# Editing a minibinder against ferredoxin–NADP reductase B

The target is the FAD-binding FR-type domain of ferredoxin–NADP reductase B from Sorangium cellulosum. Its site spans several strands and neighbouring loops, and the binder is a helical protein of 92 residues.

Target sequence: AEPFEARLVAVRPLSPFVRELSFERADGKAFLFEAGQWVNLVLPLPGGEVKRAYSIASAPDGSPRFDLAVTRVEGGAGSEYLHRLEPGATLRAVGPHGLFTRD

Starting binder: MEGVDLEVAMRAKELARRHPRLRRYFMRLYGAELAQRANEVYEAAERLGLSEEEVEERLEREMAKVIYVNMQVLLREDPEFRRLYEEAIRSE

Backbone model:
Amino acid sequence: AEPFEARLVAVRPLSPFVRELSFERADGKAFLFEAGQWVNLVLPLPGGEVKRAYSIASAPDGSPRFDLAVTRVEGGAGSEYLHRLEPGATLRAVGPHGLFTRD
Amino acid sequence: MEGVDLEVAMRAKELARRHPRLRRYFMRLYGAELAQRANEVYEAAERLGLSEEEVEERLEREMAKVIYVNMQVLLREDPEFRRLYEEAIRSE
């Protein structure tokens, strides 16, 4: 899969430790995935970029949108970064991943 | 290392990839576990300074092993999965 820009459009707390982050492809193209797949986000952490997999929590609907449920893990730089992210921010993403042939 | 034969595990992964109903059934149950295992590989790769090629190779191996092991559980315990698996095998 080719990298794409994902824009955070909404954040909804699901519990004290879990947030729903609603993303969309910034180019407006449909994000096509199957239930159970994940997306890799490229996170710009202080020590350098890291890649982290997040399962897609929303059902596919043919739109550019996808939701992630991110559990905040103490000491988990990626999850702590995402819990600070505000709507309007963009991240580089790659996916969907899971049980597909990739080059 | 586990006693899982990598060639057998890779064949199980490929079978699931080729058969959408089997794949979707499995992924609904185990997609999150596969994503977590991918993160374990990414984190280890960062610590060890692995190349992109080494990461891809490890990821392929680990995904195949997780898929195979959990398919064995499902074949033993889940009649609907067994039915889908048998359909997949029959169509090969």
């Amino acid at each position: 899969a080719e990298p794409f820009e994902a824009r955070l459009v909404a954040v909804r707390p699901l519990s004290p430790f879990v947030r729903e982050l609603s993303f969309e492809r910034a180019d407006g193209k449909a994000f096509l995935f199957e239930a159970g797949q994940w997306v890799n986000l490229v996170l710009p952490l202080p020590g350098g970029e890291v890649k982290r997999a997040y399962s897609i929590a929303s059902a596919p609907d043919g739109s550019p949108r996808f939701d992630l449920a991110v559990t905040r893990v103490e000491g988990g730089a990626g999850s702590e970064y995402l819990h600070r992210l505000e709507p309007g921010a963009t991240l580089r993403a790659v996916g969907p991943h899971g049980l597909f042939t990739r080059d | 290392m586990e006693g899982v034969d990598l060639e057998v595990a890779m064949r199980a992964k490929e079978l699931a990839r080729r058969h959408p109903r089997l794949r979707r059934y499995f992924m609904r149950l185990y997609g999150a576990e596969l994503a977590q295992r991918a993160n374990e590989v990414y984190e280890a790769a960062e610590r060890l300074g692995l190349s992109e090629e080494e990461v891809e190779e490890r990821l392929e191996r680990e995904m195949a092993k997780v898929i195979y092991v959990n398919m064995q559980v499902l074949l033993r315990e889940d009649p609907e999965f067994r039915r889908l698996y048998e359909e997949a095998i029959r169509s090969e």

The target's strands present Trp38, Asn40, Val50, Lys51, Arg52, Ala53 and Ser55, while its loops contribute Glu34 to Gln37 and His97 to Phe100. The binder lays helix 2 across this surface, flanked by helices 1 and 3. Every structure and effect on binding here comes from a computational model's assessment of the interface, not from measurement. Each design is built on the running best, initially the starting binder, and compared with it; edits carry forward only where stated.

1. E46D shortens a helix 2 glutamate that rests on target Val50 and forms a salt bridge with target Arg52. The edit is predicted to be neutral. Aspartate keeps the bridge but leaves Val50, and binder Glu43 stops packing against Arg52, suggesting that this packing matters little here.

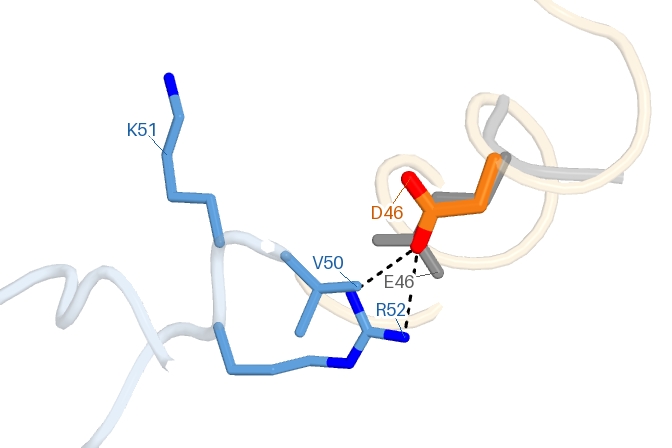
E46D, with the old side chain in gray, the new one in orange, and target Val50, Lys51 and Arg52 in blue. The close-ups each come from a single predicted structure, whose polar contacts are dashed; some don't hold up in repeat predictions, and the text doesn't count them.

2. L34I and E43Q alter a leucine lying against target Trp38 and a glutamate paired with target Arg52, both on helix 2. This design is expected to be a much weaker binder. Ile34 touches Trp38 and adds target Leu99, while Gln43 stays against Arg52 without a salt bridge. Either the lost charge or a β-branched residue in the helix could be responsible.

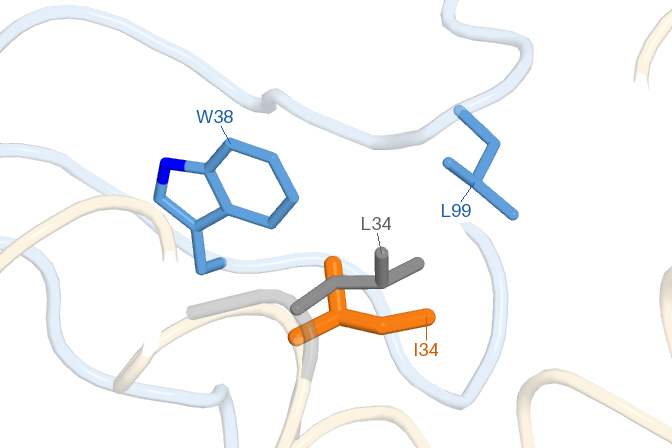
L34I beside target Trp38 and Leu99.

3. A32N replaces a helix 2 alanine that only grazes target Ser55. The predicted effect is neutral. Asparagine forms a hydrogen bond with Ser55, which may do no more than replace bonds both groups could make with water.

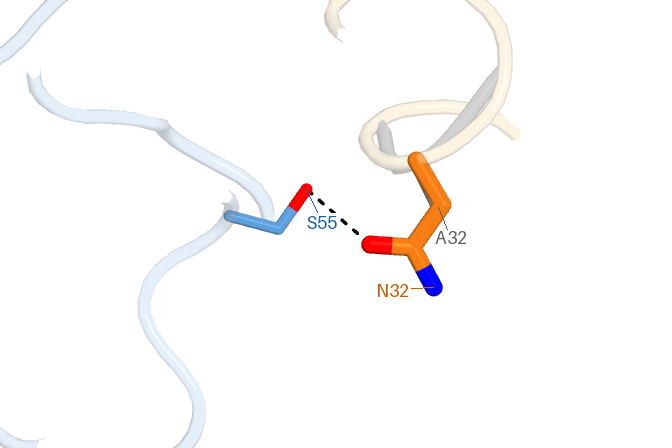
A32N next to target Ser55.

4. M63H changes a helix 3 methionine that leans on target Trp38. It is predicted to be beneficial and enters the running best. Histidine meets the same tryptophan, so the contacts alone do not explain the gain; perhaps a compact ring suits the indole better than a flexible chain does.

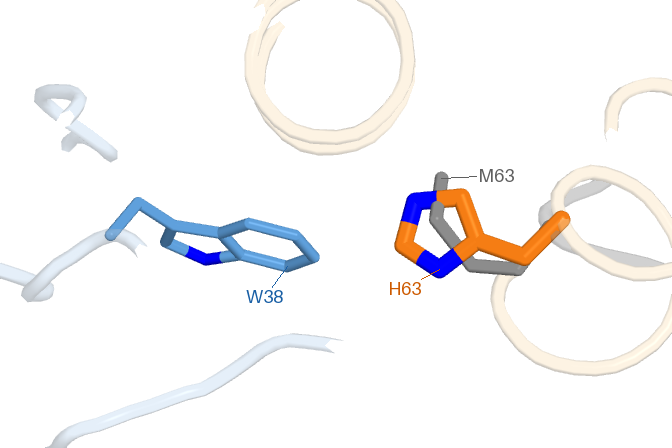
M63H alongside target Trp38.

5. R24Q and R28M remove two helix 2 arginines, the first lying against target Glu34, the second skimming target Ala35 and Gly36. Together they are predicted to be deleterious. Met28 settles onto target Ala35, but Gln24 has no lasting contact. Losing positive charge near Glu34 is a plausible cause, though the edits cannot be separated.

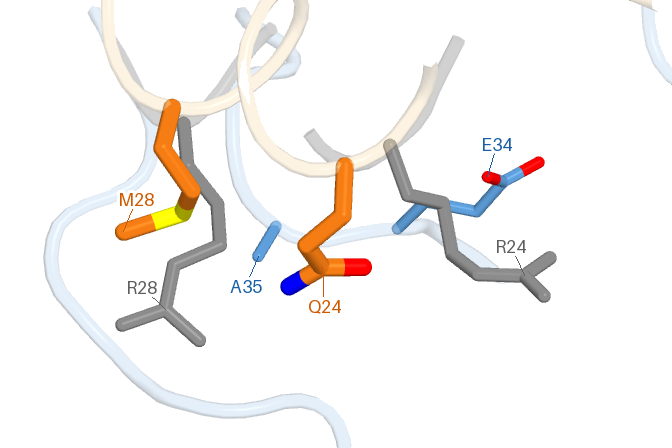
R24Q and R28M with target Glu34 and Ala35.

6. F26N and E46L, both in helix 2, replace a phenylalanine with no persistent target contact and the glutamate that meets target Val50 and Arg52. A much weaker binder is expected. The model cannot place it reliably, so there are no new contacts to read. Leucine cannot keep the salt bridge, and Phe26 may support the binder's own fold.

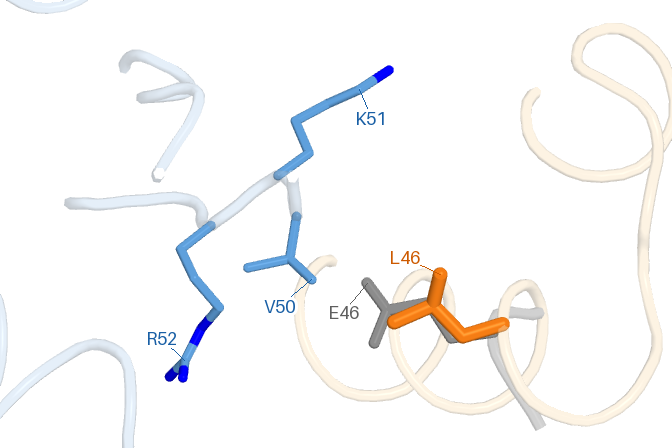
E46L near target Val50, Lys51 and Arg52.

7. R17E changes a helix 1 arginine lying on target Leu99 and Phe100, and R23A trims a helix 2 arginine that touches Leu99 and pairs with target Glu34. The combination is predicted to be beneficial, and both edits are kept. Glu17 still touches Leu99, and Ala23 fits against Leu99 and Phe100, giving up the salt bridge. This hydrophobic loop may prefer fewer bulky, positive neighbours.

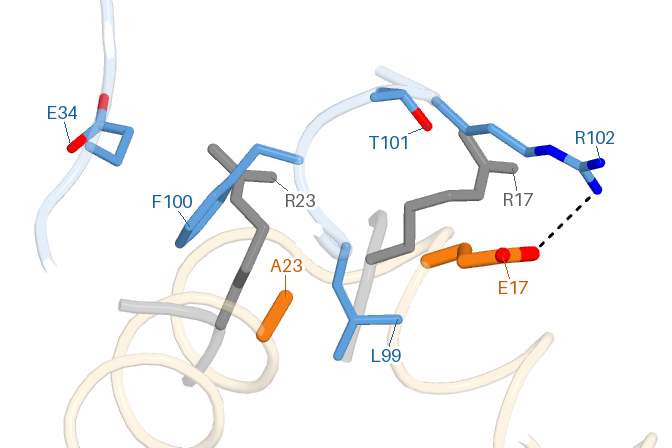
R17E and R23A with target Glu34, Leu99 and Phe100.

8. A23R restores arginine where alanine meets target Leu99 and Phe100, while H63K replaces the histidine on target Trp38. The result is expected to be a weaker binder. Arg23 regains its bridge to target Glu34, and Lys63 leaves Trp38 to hydrogen-bond with the backbone of target Gly98 and Thr101. Meanwhile binder Arg24 loses its own bridge to Glu34, and binder Met27 loses Trp38 and Gly98. The new polar bonds apparently do not compensate for poorer packing around the tryptophan.

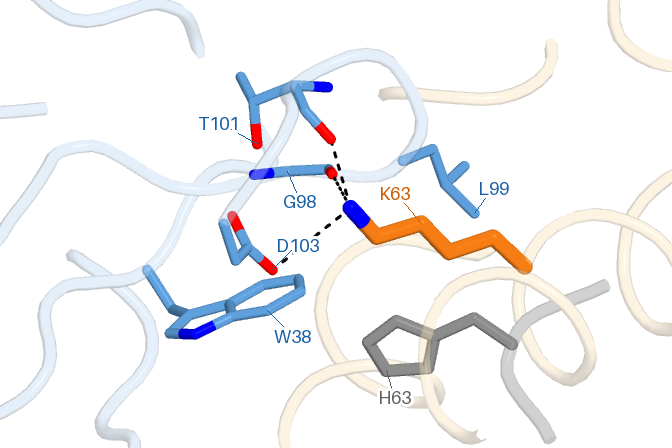
H63K among target Trp38, Gly98, Leu99 and Thr101.

9. A32E changes the alanine that brushes target Gly36 and Ser55, and I89K changes a helix 4 isoleucine with no regular target partner. This is expected to be a stronger binder and becomes the running best. Glu32 still only brushes the target and Lys89 stays unengaged, although binder Arg24 regains packing on target Glu34. The contacts offer little explanation, and neither edit can be credited alone.

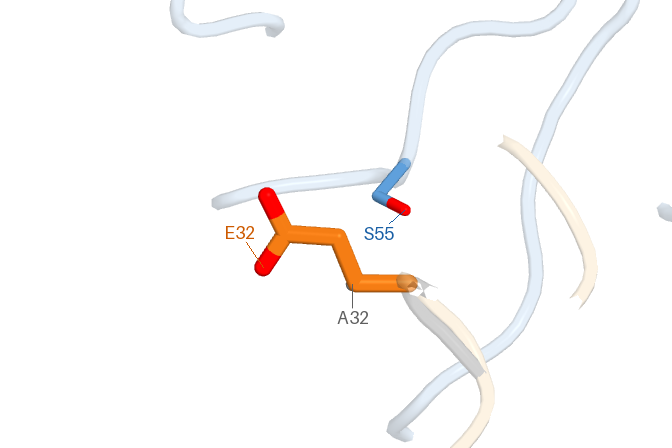
A32E near target Ser55.

10. N39E replaces a helix 2 asparagine that sits against target Arg52 and Ala53 and hydrogen-bonds to the Ala53 backbone. It is predicted to be strongly deleterious, and no dependable binding arrangement emerges. Despite the positive arginine nearby, glutamate is longer and lacks the amide's hydrogen-bond donor, so it probably fits this strand poorly.

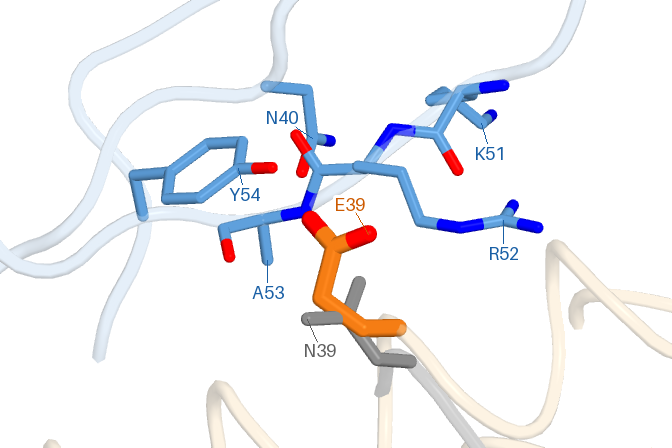
N39E laid onto the earlier design's pose, with target Asn40 and Lys51 to Tyr54.

11. A35L enlarges the binder's helix 2 alanine that is tucked against target Trp38. The design is expected to be a far weaker binder. Leucine keeps Trp38 and reaches target Ala53, Tyr54 and Ser55, but binder Arg24, Met27 and Arg28 lose packing on target Glu34, Gln37 and Ala35, respectively. The extra bulk seems to lever the helix away from that loop.

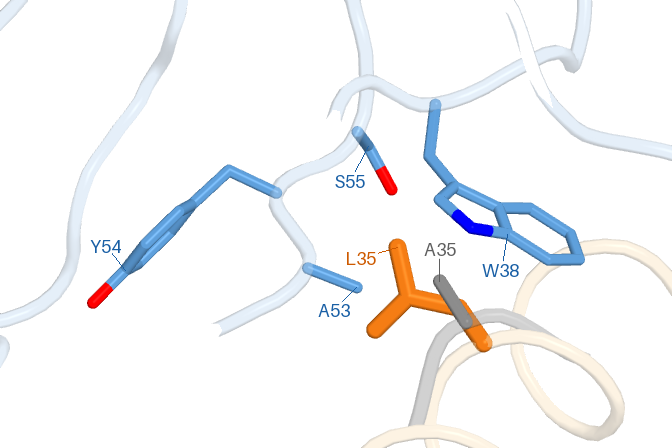
A35L with target Trp38, Ala53, Tyr54 and Ser55.

12. R28F and N39L put hydrophobic side chains in place of the arginine now resting on target Ala35 and the asparagine bonded to target Ala53. The pair is predicted to be highly deleterious, and the binder's placement becomes uncertain. Leucine's side chain cannot hydrogen-bond to the strand, which makes it a likely cause, but Phe28 may contribute.

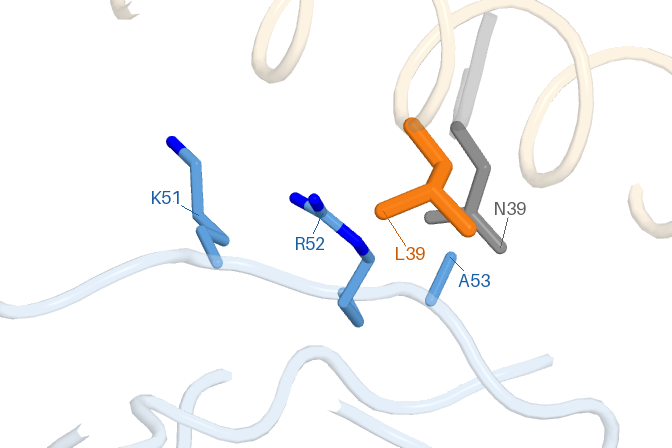
N39L superimposed on the earlier design's pose, beside target Lys51, Arg52 and Ala53.

13. M10F alters a helix 1 methionine without a stable target contact, and A23R replaces the alanine against target Leu99. The prediction is for a much weaker binder. Phe10 stays out of the interface, Arg23 touches Leu99 and pairs with target Glu34, and binder Arg28 loses target Ala35. Restoring Arg23 again accompanies a loss, but again with a second edit, and Phe10 could disturb the binder's internal packing.

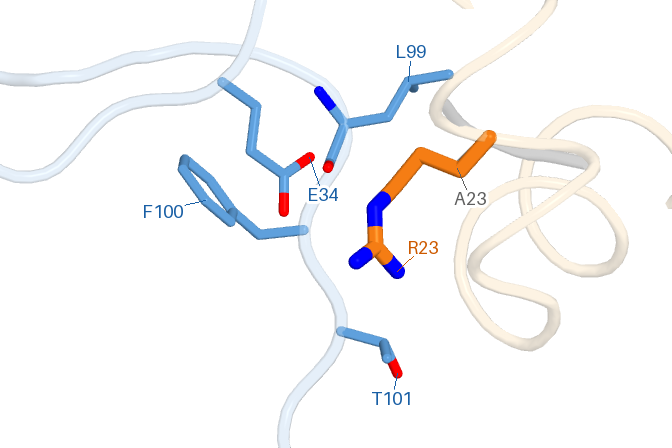
A23R with target Glu34, Leu99, Phe100 and Thr101.

14. P20S changes a helix 2 proline that has no consistent target contact, and H63D replaces the histidine on target Trp38. These edits are predicted to be strongly deleterious. Ser20 gains contact with target Thr101 and hydrogen bonds to target Asp103, whereas Asp63 disengages. As in design 8, a charged residue at 63 abandons Trp38, which may outweigh the new bonds.

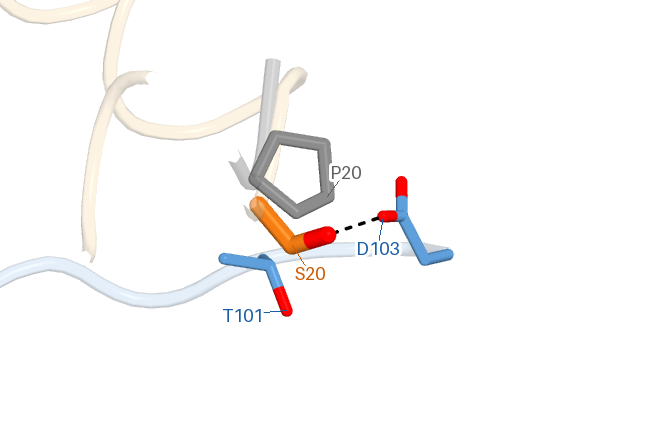
P20S beside target Thr101 and Asp103.

15. M27A cuts back a helix 2 methionine that reaches target Gly36, Gln37, Trp38, Gly98 and Leu99. A far weaker binder is expected. Alanine makes only glancing contact with target Ala35 and Gly36. The long, flexible methionine probably fills the space between the tryptophan and the loops, which a methyl group leaves empty.

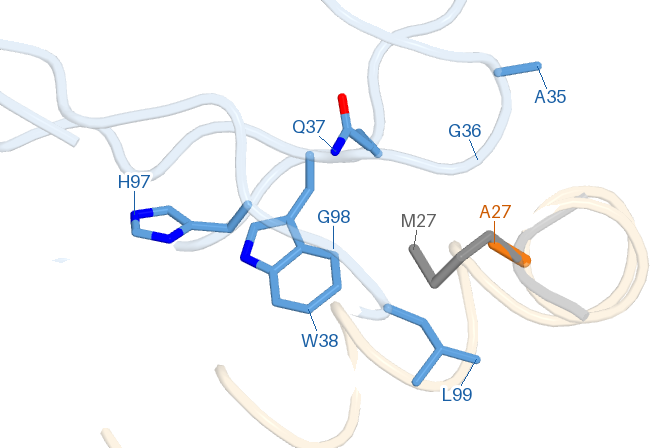
M27A amid target Ala35 to Trp38 and His97 to Leu99.

16. E46D again shortens the glutamate at target Val50 and Arg52, this time with E60P at a helix 3 position lacking sustained target contact. The outcome is predicted to be neutral. Asp46 keeps both Val50 and the salt bridge, consistent with either acid serving here. Pro60 remains off the target and appears tolerated, although proline often disrupts helices.

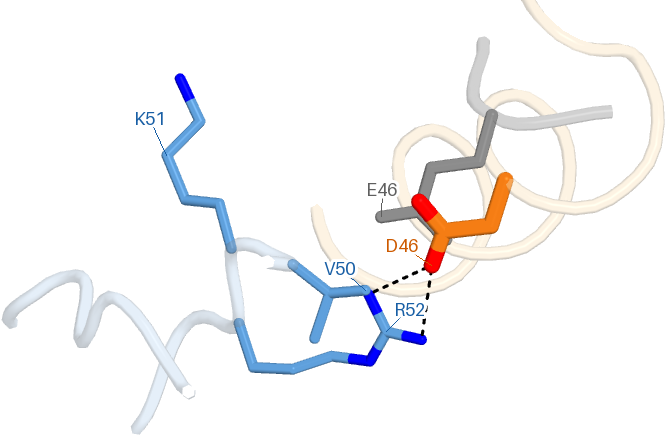
E46D alongside target Val50, Lys51 and Arg52.

17. N39S puts a smaller polar residue in place of the asparagine on target Arg52 and Ala53. The edit is predicted to be highly deleterious. Serine still hydrogen-bonds to the Ala53 backbone but no longer packs against either residue, and binder Met27 and Arg28 lose target Gln37 and Ala35, respectively. The bond alone seems insufficient: asparagine probably supplies both suitable chemistry and suitable size.

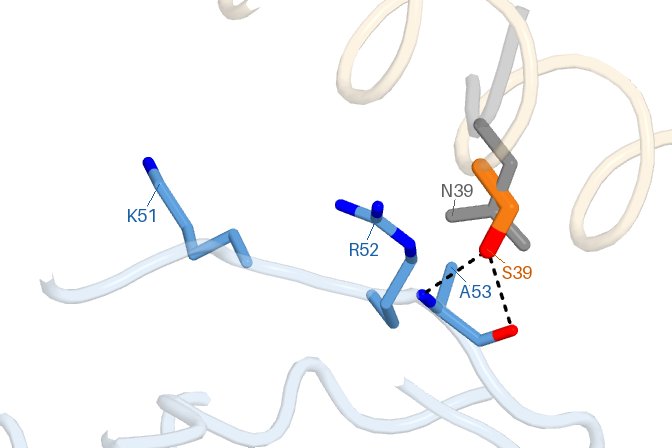
N39S next to target Lys51, Arg52 and Ala53.

18. A23G in helix 2 and I67V in helix 3 shrink two residues that contact target Leu99. Together they are predicted to be neutral. Gly23 just grazes target Phe100, Val67 stays on Leu99, and binder Lys13 now reaches that leucine too, perhaps offsetting the lost packing.

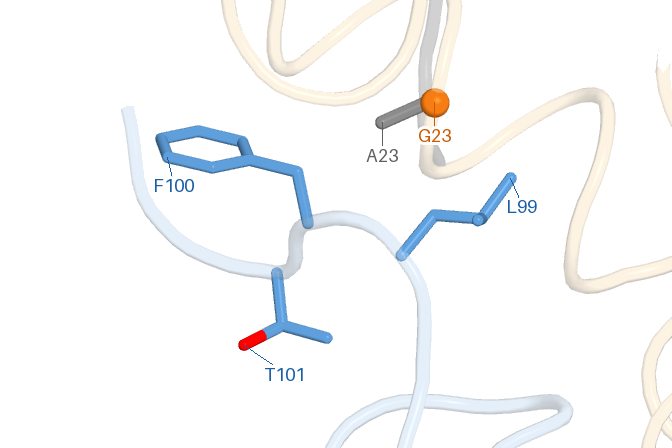
A23G near target Leu99, Phe100 and Thr101.

The best overall is design 9, which carries R17E, R23A, A32E, M63H and I89K. It is expected to be a much stronger binder than the starting protein, and its interface is modelled with confidence.

Final binder: MEGVDLEVAMRAKELAERHPRLARYFMRLYGEELAQRANEVYEAAERLGLSEEEVEERLEREHAKVIYVNMQVLLREDPEFRRLYEEAKRSE

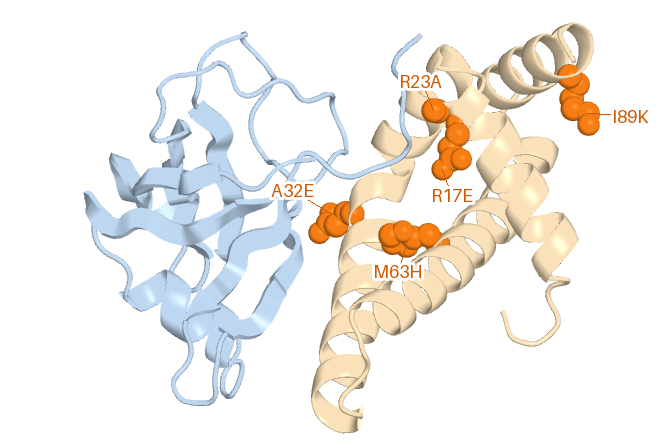
The final complex, with the target in pale blue, the binder in pale orange and side chains that differ from the start as orange spheres.

The predictions favor a binder that fits closely around target Trp38 and the adjoining strand. On the binder, that means a long hydrophobic methionine at 27, a small alanine at 35, and an asparagine at 39 that both packs and bonds to the backbone of target Ala53. Histidine is preferred to methionine at 63. Single edits support each of these choices, while binder Leu34 and Ile67 complete the hydrophobic contact with target Trp38 and Leu99.

Towards the edges, where the evidence comes mostly from paired edits, the predictions favor acids at binder 43 and 46 facing target Arg52, with glutamate or aspartate acceptable at 46. They also favor keeping binder Arg24 near target Glu34 and a small residue at binder 23 beside target Leu99. Binder Tyr42 hydrogen-bonds to target Asn40, but its importance is untested.

The changes to avoid, on these predictions, are added bulk at binder 35, truncation at 27, replacement of Asn39, and probably lysine or aspartate at 63 and arginine at 23. Extra peripheral hydrogen bonds and salt bridges are not expected to make up for a poorer fit at the centre.